# Designing a minibinder against the cyclin-dependent kinase 5 activator

The target is the cyclin-dependent kinase 5 activator from Neoptera, possibly a single domain of it.

Target sequence: MSEASTSELLKCLGMFLHDRCRKLRDFQAGDAVMWLRAVDRSLLLQGWQDVAFINPANVVFVYMLVRELVDGEETKESELQAAVLTCLYLSYSYMGNEISYPLKPFLVEDSKDKFWDRCLLIVNRLSGNMLRINAEPGFFTEIFTELKACGMNAINNNPANGVA

Starting binder: QRKRYKKEGIKNAETEEEAKAEAEKIVKEIMEDSAKEDLSELAKEEKKEVLLLLLILTFRAHKSGTSAQSNYNRIAQ

Folding the sequences together gives this model.
């Protein structure tokens, strides 16, 4: 029995970001989905992975990081994109098959130094959760269920936001 | 072109000290491949990248009986 598909969970993540980032007037939930899929496509084509990294477990992992990093005070879409792609980079680095991944697909800001500082901040803050999502099935289920609920609430309030 | 290192060669570790030792070993091997040149010329950003790599490899080396993938598979059944 499928609980959710990759596309459904990505829509939930996009809706989460849209609902949280109310200061971003032109940001659409589908924009975040496109950012994630563009990186995944790029790394597939470059041979860094044999199959898509974007799958249900990895989307849940990305959500676990993003929910803590993105607080809704973002006033520029580029600020949100940088935060999301930082979380994605950490997800590849921790969950992926390679020991390290090329930085370029994830870097949308002009300062590598800021990118690395953000990575270190996230790891220092959330390393416990990063370990728990692998080691504790109950914790994984909690994060998964929270993500799904974000999408269901958004769909009920505004069905048009459910379109990727 | 960056040399690729696969995680299949990472040893399992039962303690934090063992995980850190394995991570340091892997990082040393990567640095030695690139450190044929003078290390004193490393940029500040490269030092942060190395620190991040060490931290991530420490977490990856820590053995767990389950994974996020296996945890999802249990729900999807």
């Amino acid at each position: 029995m499928s609980e959710a598909s990759t596309s459904e969970l990505l829509k939930c993540l996009g809706m989460f970001l849209h609902d949280r980032c109310r200061k971003l007037r032109d940001f659409q939930a589908g924009d975040a989905v496109m950012w994630l899929r563009a990186v995944d496509r790029s790394l597939l084509l470059q041979g860094w992975q044999d199959v898509a990294f974007i799958n249900p477990a990895n989307v849940v992992f990305v959500y676990m990081l993003v929910r803590e990093l993105v607080d809704g005070e973002e006033t520029k879409e580029s600020e949100l994109q940088a935060a999301v792609l930082t979380c994605l980079y950490l997800s590849y680095s921790y969950m992926g098959n390679e020991i390290s991944y090329p930085l370029k697909p994830f870097l949308v800001e002009d300062s590598k130094d800021k990118f690395w500082d953000r990575c270190l901040l996230i790891v220092n803050r959330l390393s416990g959760n990063m370990l728990r999502i692998n080691a504790e099935p109950g914790f994984f289920t909690e994060i998964f269920t929270e993500l799904k609920a974000c999408g269901m609430n958004a769909i009920n309030n505004n069905p048009a936001n459910g379109v990727a | 072109q960056r040399k690729r290192y696969k995680k299949e060669g990472i040893k399992n570790a039962e303690t934090e000290e063992e995980a850190k030792a394995e991570a340091e070993k892997i990082v040393k091997e990567i640095m030695e491949d690139s450190a044929k040149e003078d290390l004193s010329e490393l940029a500040k950003e490269e030092k942060k990248e190395v620190l991040l790599l060490l931290l991530i490899l420490t977490f990856r080396a820590h053995k767990s009986g389950t994974s996020a993938q296996s945890n999802y598979n249990r729900i999807a059944q």

All structures and outcomes here come from a predictive model rather than from measurement, and real binding may differ.

## The binder's second helix and the loop before it

Round 1 makes the edit K25->R, and the result is far superior to the starting design by the score. Neither side chain, in the binder's second helix, keeps a steady contact with the target. Elsewhere, the binder's K7 gains a hydrogen bond to target N97, its R60 bonds to the backbone of target Y94, and its K48 settles against target D113. The effect may be indirect, since nothing at position 25 explains its size. The edited design becomes the incumbent.

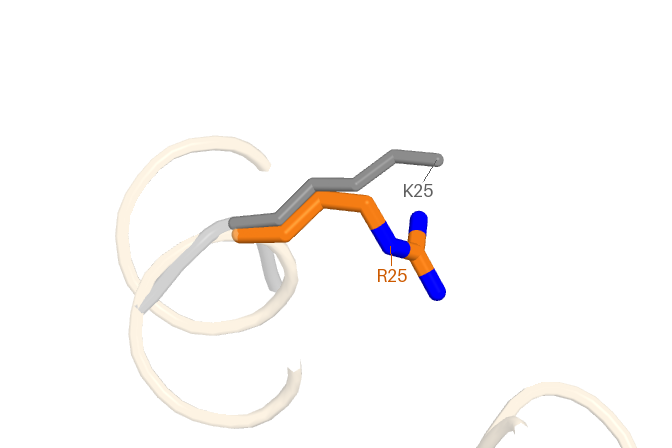
K25->R, with the old side chain in gray and the new in orange; target residues, blue in the close-ups, are too distant to be drawn here. Each close-up shows one of several predicted models, with close polar atoms joined by dashes; the description keeps to bonds found in a majority of the models.

Round 2 tries A13->M, which is inferior by the score and is dropped. This binder loop position has no lasting target contact in either form. However, the binder's K6 loses its salt bridge with target E98, and K7 loses its hydrogen bonds to target N97. In this setting, methionine may disturb how the binder's N-terminal segment lies.

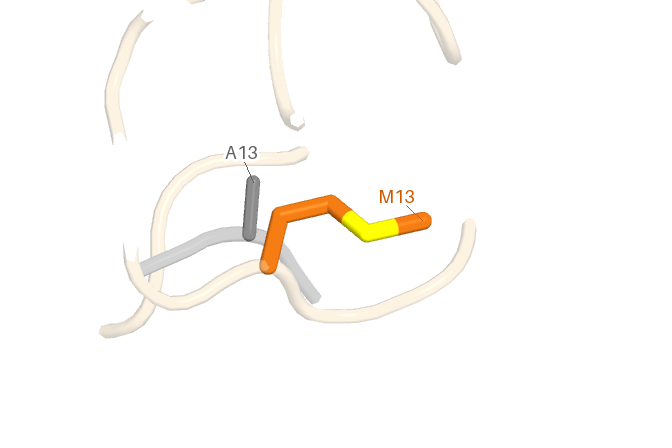
A13->M, with no target residue near enough to be shown.

## The central helix and its flanking contacts

Round 3 combines A13->M/L53->K/R60->L. By the score it is far superior, and it becomes the incumbent. The pose shifts. In the binder's central, third helix, L53 only grazed target I99, whereas K53 lies against V123 and hydrogen-bonds to N124, using both its hydrocarbon stem and its charged tip. R60 bonded to the backbone of target S93, Y94, G96 and E98, whereas L60 makes a nonpolar contact with L131.

The binder's K7 now bonds to the S93 and Y94 backbone, taking over part of the arginine's role. M13 still has no steady contact. Because A13->M was inferior alone, the gain probably involves the helix edits, but neither is isolated. All three are carried forward.

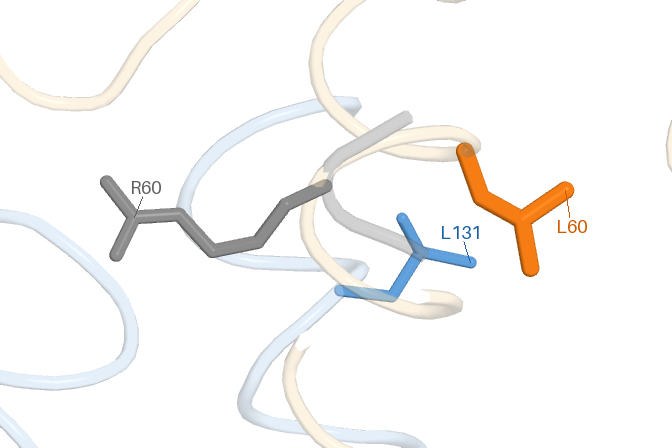
R60->L beside target L131, with the old binder laid onto the new pose.

In round 4, R2->Y/L51->N/Y72->I proves inferior by the score and is set aside. Near the binder's N-terminus, Y2 rests on target W48 as R2 did. The polar N51 nearly loses the leucine's contact with target I99. In the last helix, I72 keeps the contacts with target P56, F140 and F144 and adds A57, but cannot hydrogen-bond to S5. Losing a nonpolar side chain at 51 or a ring at 72 could be the cost, though the edits cannot be separated.

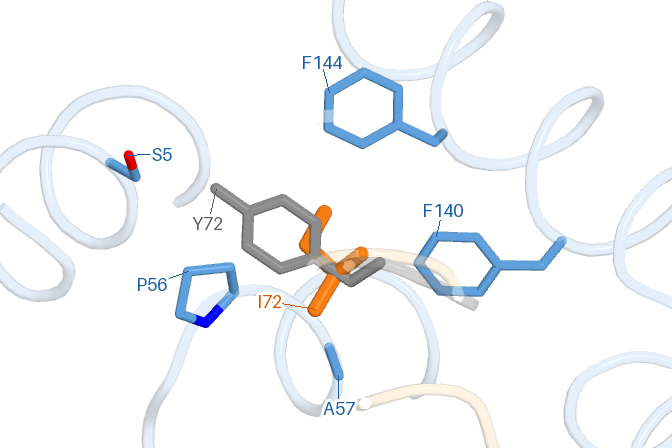
Y72->I among target S5, P56, A57, F140 and F144.

Round 5 brings E37->A/L51->K/L57->Y, a set far inferior by the score, and the incumbent stays. The pose shifts. In a binder loop, A37 gives up the glutamate's contact with target K112. On the central helix, K51 meets target L120 instead of I99. L57 sat against target Y94, S127 and M130, while Y57 lies on I99 and bonds to its backbone. A new charge and a bulkier ring may together unseat the helix, but no single edit can be blamed.

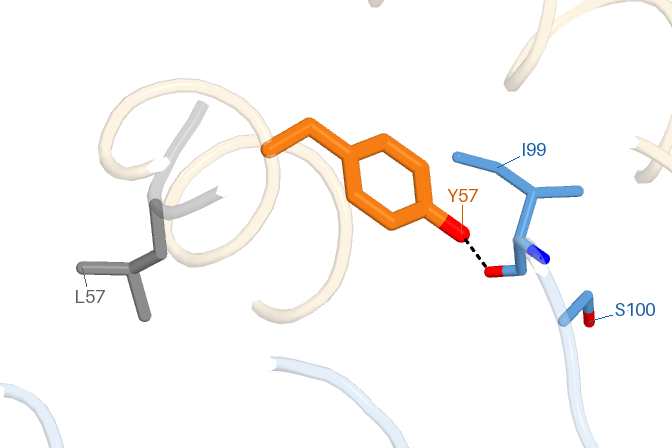
L57->Y near target I99 and S100, with the old binder superposed on the new pose.

Round 6 tests K53->R and comes out level by the score. Arginine preserves the contact with target V123 and the hydrogen bond to N124, and adds a bond to S127. Either long, basic side chain seems to suit this partly polar patch, and the extra bond brings no evident benefit. K53 remains.

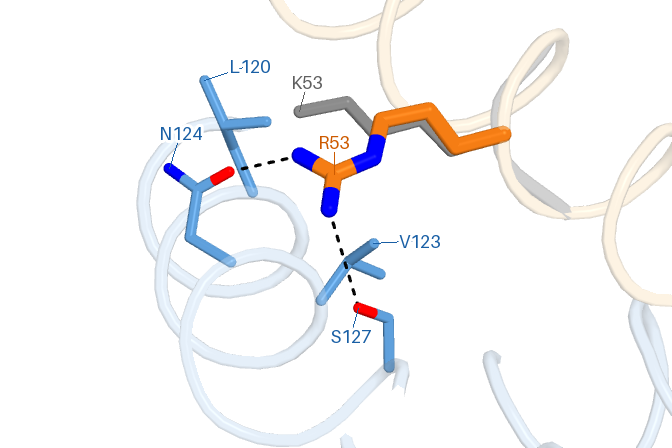
K53->R with target L120, V123, N124 and S127.

The edits of round 7, E37->D/E46->L/K47->R, leave the score about unchanged and are not kept. The shorter D37 no longer reaches target K112. Early in the central helix, L46 removes a negative charge beside target D117 and still touches W116 and D117, but loses the glutamate's backbone hydrogen bond and its contact with L120. R47 stays on target W116 and adds a bond to S100. These changes may offset one another, or each may matter little.

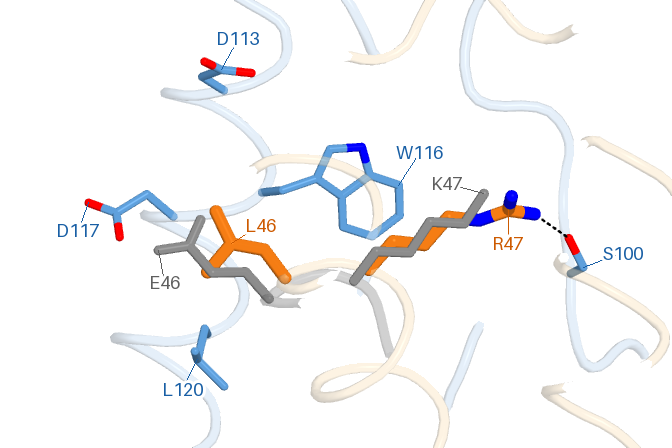
E46->L/K47->R near target S100, D113, W116, D117 and L120.

## The two ends of the binder and the helices between

Round 8 makes Y72->F, which ties with the incumbent by the score and is not adopted. Removing the hydroxyl ends the hydrogen bond to target S5, while the ring stays against P56, F140 and F144. That bond therefore appears dispensable, and its loss is an unlikely explanation for round 4.

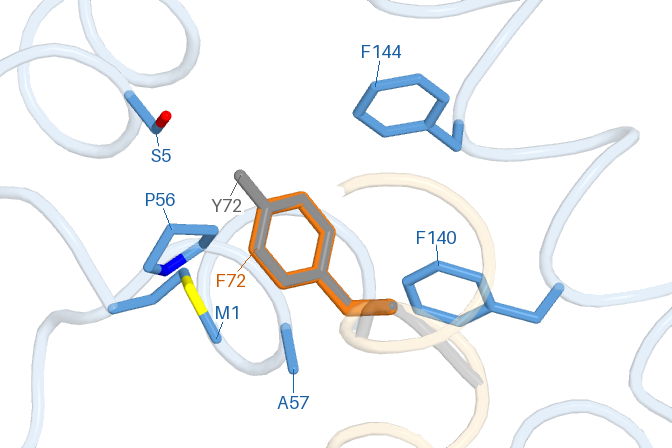
Y72->F with target M1, S5, P56, A57, F140 and F144.

With Y5->I/L57->M/I75->V, round 9 is also on a par by the score. In the binder's N-terminal loop, I5 retains the main-chain hydrogen bonds to target E98 and I99, which need no particular side chain, and adds one to S100. The flexible M57 keeps the leucine's partners and also reaches target L131. Near the C-terminus, V75 exchanges target F140 for T141 while staying on F144. These nonpolar swaps are tolerated together, but none is carried forward.

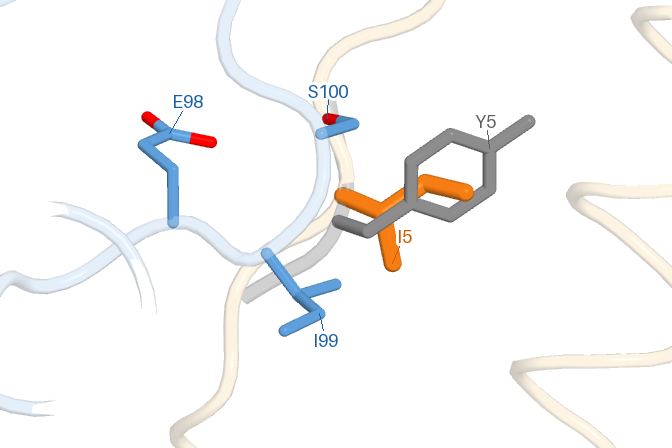
Y5->I alongside target E98, I99 and S100.

Round 10 introduces I30->V/E49->M/A68->Y. The design is inferior by the score and is discarded. The smaller V30, in the second helix, all but leaves target S100, and M49 lies on target L120 as the glutamate did. At the start of the last helix, A68 touched target F140 and bonded through its backbone to N134. Y68 keeps both, spreads onto A57, F61 and M95, and hydrogen-bonds to N58. The ring may crowd this site despite its added contacts, although the other edits could contribute.

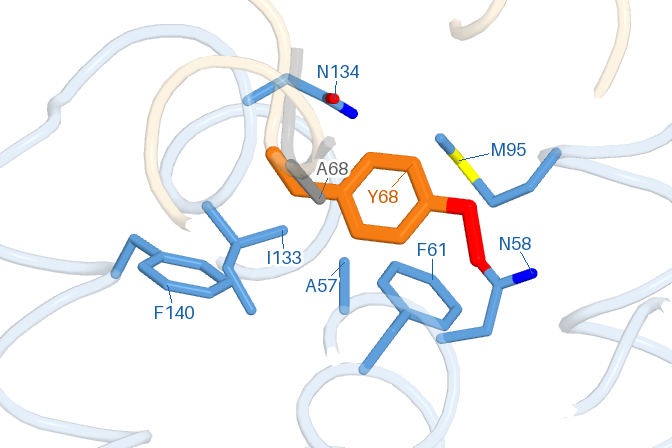
Y68 replacing A68 among target A57, N58, F61, M95, I133, N134 and F140.

In round 11, L60->Y makes no clear difference by the score. Tyrosine rests on target L131 just as leucine does, with no new partner. This part of the central helix appears to have room for either an aliphatic or an aromatic group. The incumbent keeps L60.

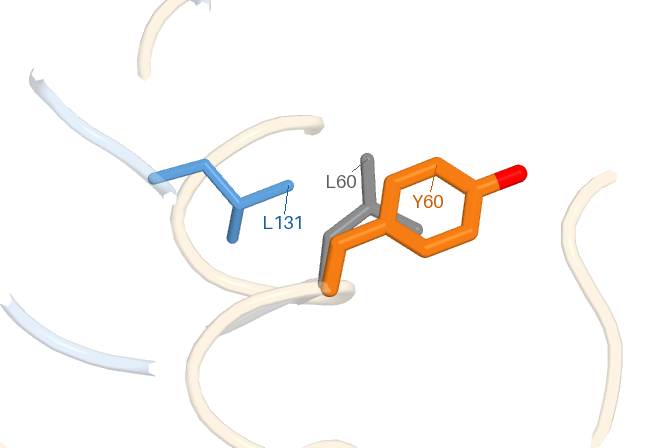
L60->Y next to target L131.

Round 12 joins E46->R/A68->V/Q69->L and matches the incumbent by the score, without replacing it. R46 turns the like-charge pairing with target D117 into a salt bridge and stays on W116 and L120. V68 keeps the backbone bond to target N134 and extends to A57, F61, M95 and I133. Q69 only brushed target N55 and A57, whereas L69 touches M1. The changes look chemically favorable, and the contacts do not explain why no gain follows.

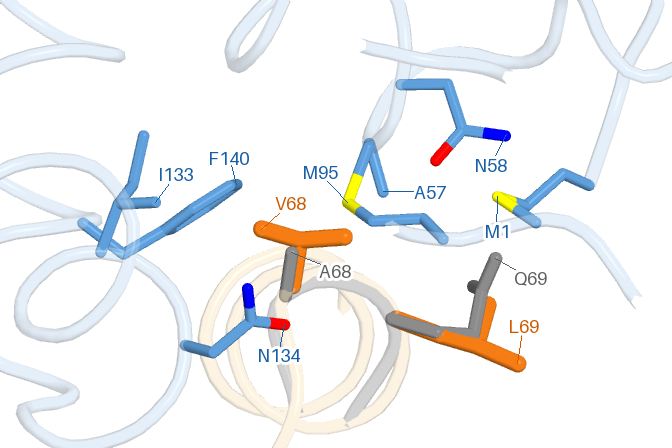
A68->V/Q69->L with target M1, A57, N58, M95, I133, N134 and F140.

Round 13 makes A68->K alone; it is inferior by the score, so A68 stays. Like the tyrosine of round 10, lysine reaches target A57, F61 and M95 and hydrogen-bonds to N58, while the backbone bond to N134 survives. It also brings a charge into largely nonpolar surroundings. Taken with the tolerated valine, this suggests a site that accepts compact nonpolar residues more readily than long ones with polar tips.

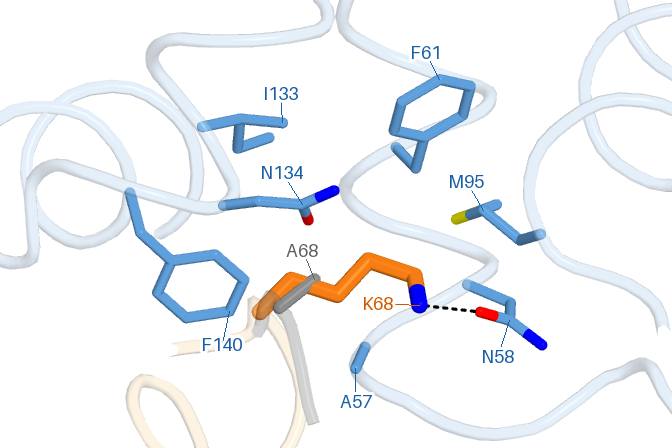
A68->K among target A57, N58, F61, M95, I133, N134 and F140.

## The margins of the interface

Round 14 applies I26->E/E46->K/N71->S, with an outcome neither superior nor inferior by the score. In the second helix, E26 rests on target I99, which isoleucine scarcely reached. K46 forms a salt bridge with target D117 but leaves W116. In the last helix, the shorter S71 loses the asparagine's bonds to the backbone of target I133 and N134, while staying on P137 and F140. As in round 12, a charge pair with D117 comes with no net gain, and the edits are dropped.

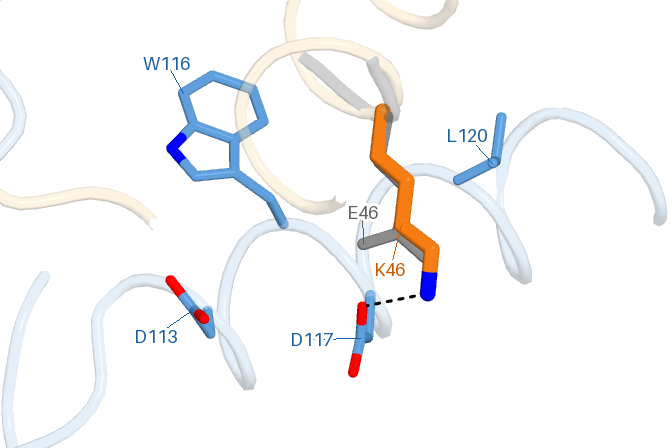
E46->K near target D113, W116, D117 and L120.

Round 15 tries I26->L, and the score is essentially the same. Both isomers only skim target I99, so moving the branch point probably changes little at the interface. I26 is retained.

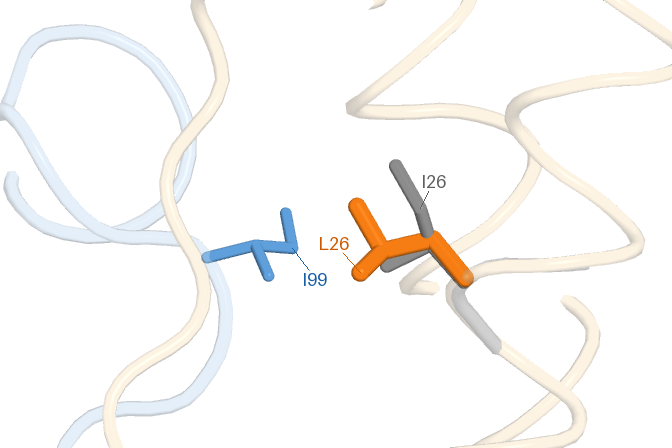
I26->L beside target I99.

For round 16 the edits are T58->K/S64->H/I75->S, which draw even by the score and are not taken up. On the central helix, K58 turns a faint contact with target Y94 into a closer one and bonds to the M95 backbone, while H64 touches target A135 as serine did. S75 gives up target F140, keeps F144 and hydrogen-bonds to T141. Position 75 thus seems able to accept a small polar residue, at least alongside these edits.

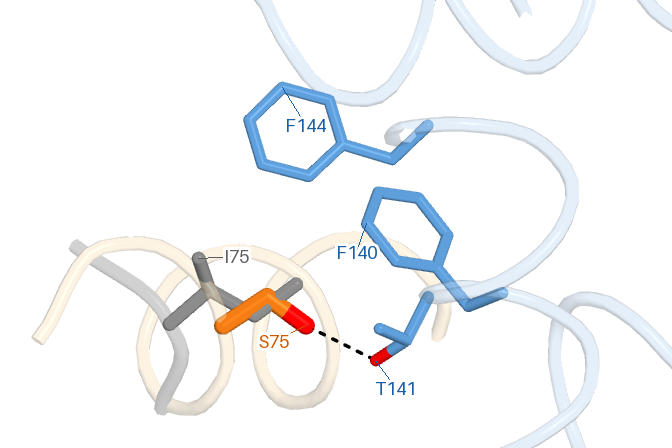
I75->S with target F140, T141 and F144.

Round 17 makes I26->V, again with no real change by the score, and the incumbent stands. Valine, like isoleucine, lies just at the edge of target I99. The binder's L51 slips off I99 and K7 loses its bond to the E98 backbone. Both losses also occur in inferior rounds, so they are weak explanations on their own.

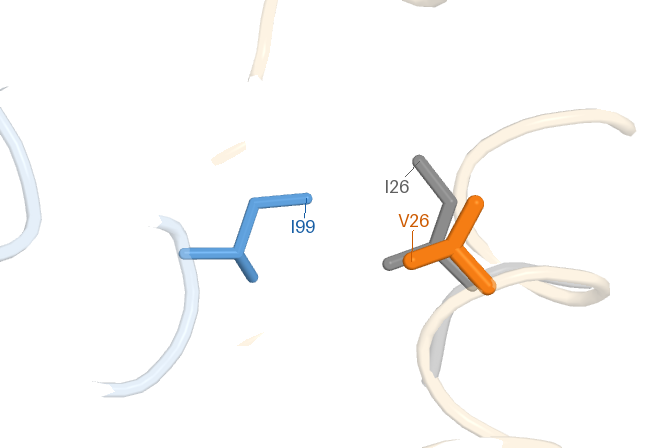
I26->V near target I99.

## What the target asks of a binder

The best design is the incumbent from round 3, carrying A13->M/K25->R/L53->K/R60->L. It is far superior to the start by the score, and its interface is predicted with confidence.

Final binder: QRKRYKKEGIKNMETEEEAKAEAERIVKEIMEDSAKEDLSELAKEEKKEVLLKLLILTFLAHKSGTSAQSNYNRIAQ

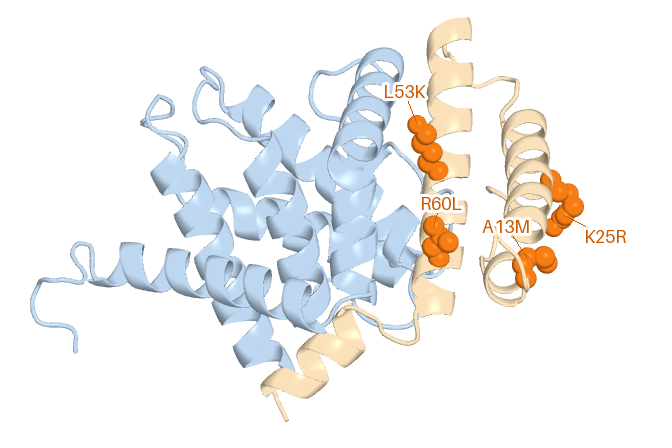
The whole final complex, with the target in pale blue, the binder in pale orange and the side chains that differ from the start as orange spheres.

The predictions favor a binder that engages three regions. At the N-terminus, basic R4 and K6 pair with target E98, the main chain at position 5 bonds to I99, and K7 reaches backbone groups from target S93 to E98.

Along the central helix, the favored design sets nonpolar V50, L51, L54 and L57 against a surface that includes target Y94, I99, W116, L120 and M130. Lysine or arginine at 53 meets target V123 and N124, and leucine or tyrosine at 60 covers L131. Away from the interface, arginine is favored over lysine at 25.

Toward the C-terminus, the binder's T66, S67 and A68 hydrogen-bond to target N134. The predictions favor a compact nonpolar residue at 68 and accept either tyrosine or phenylalanine at 72, against target P56, F140 and F144. Positions 26, 46 and 75 appear permissive.

The clearest thing to avoid is lysine at 68. Tyrosine at 57 or 68 and polar residues at 51 are also suspect, though they were tried only in combinations. Extra hydrogen bonds or salt bridges do not by themselves imply stronger predicted binding.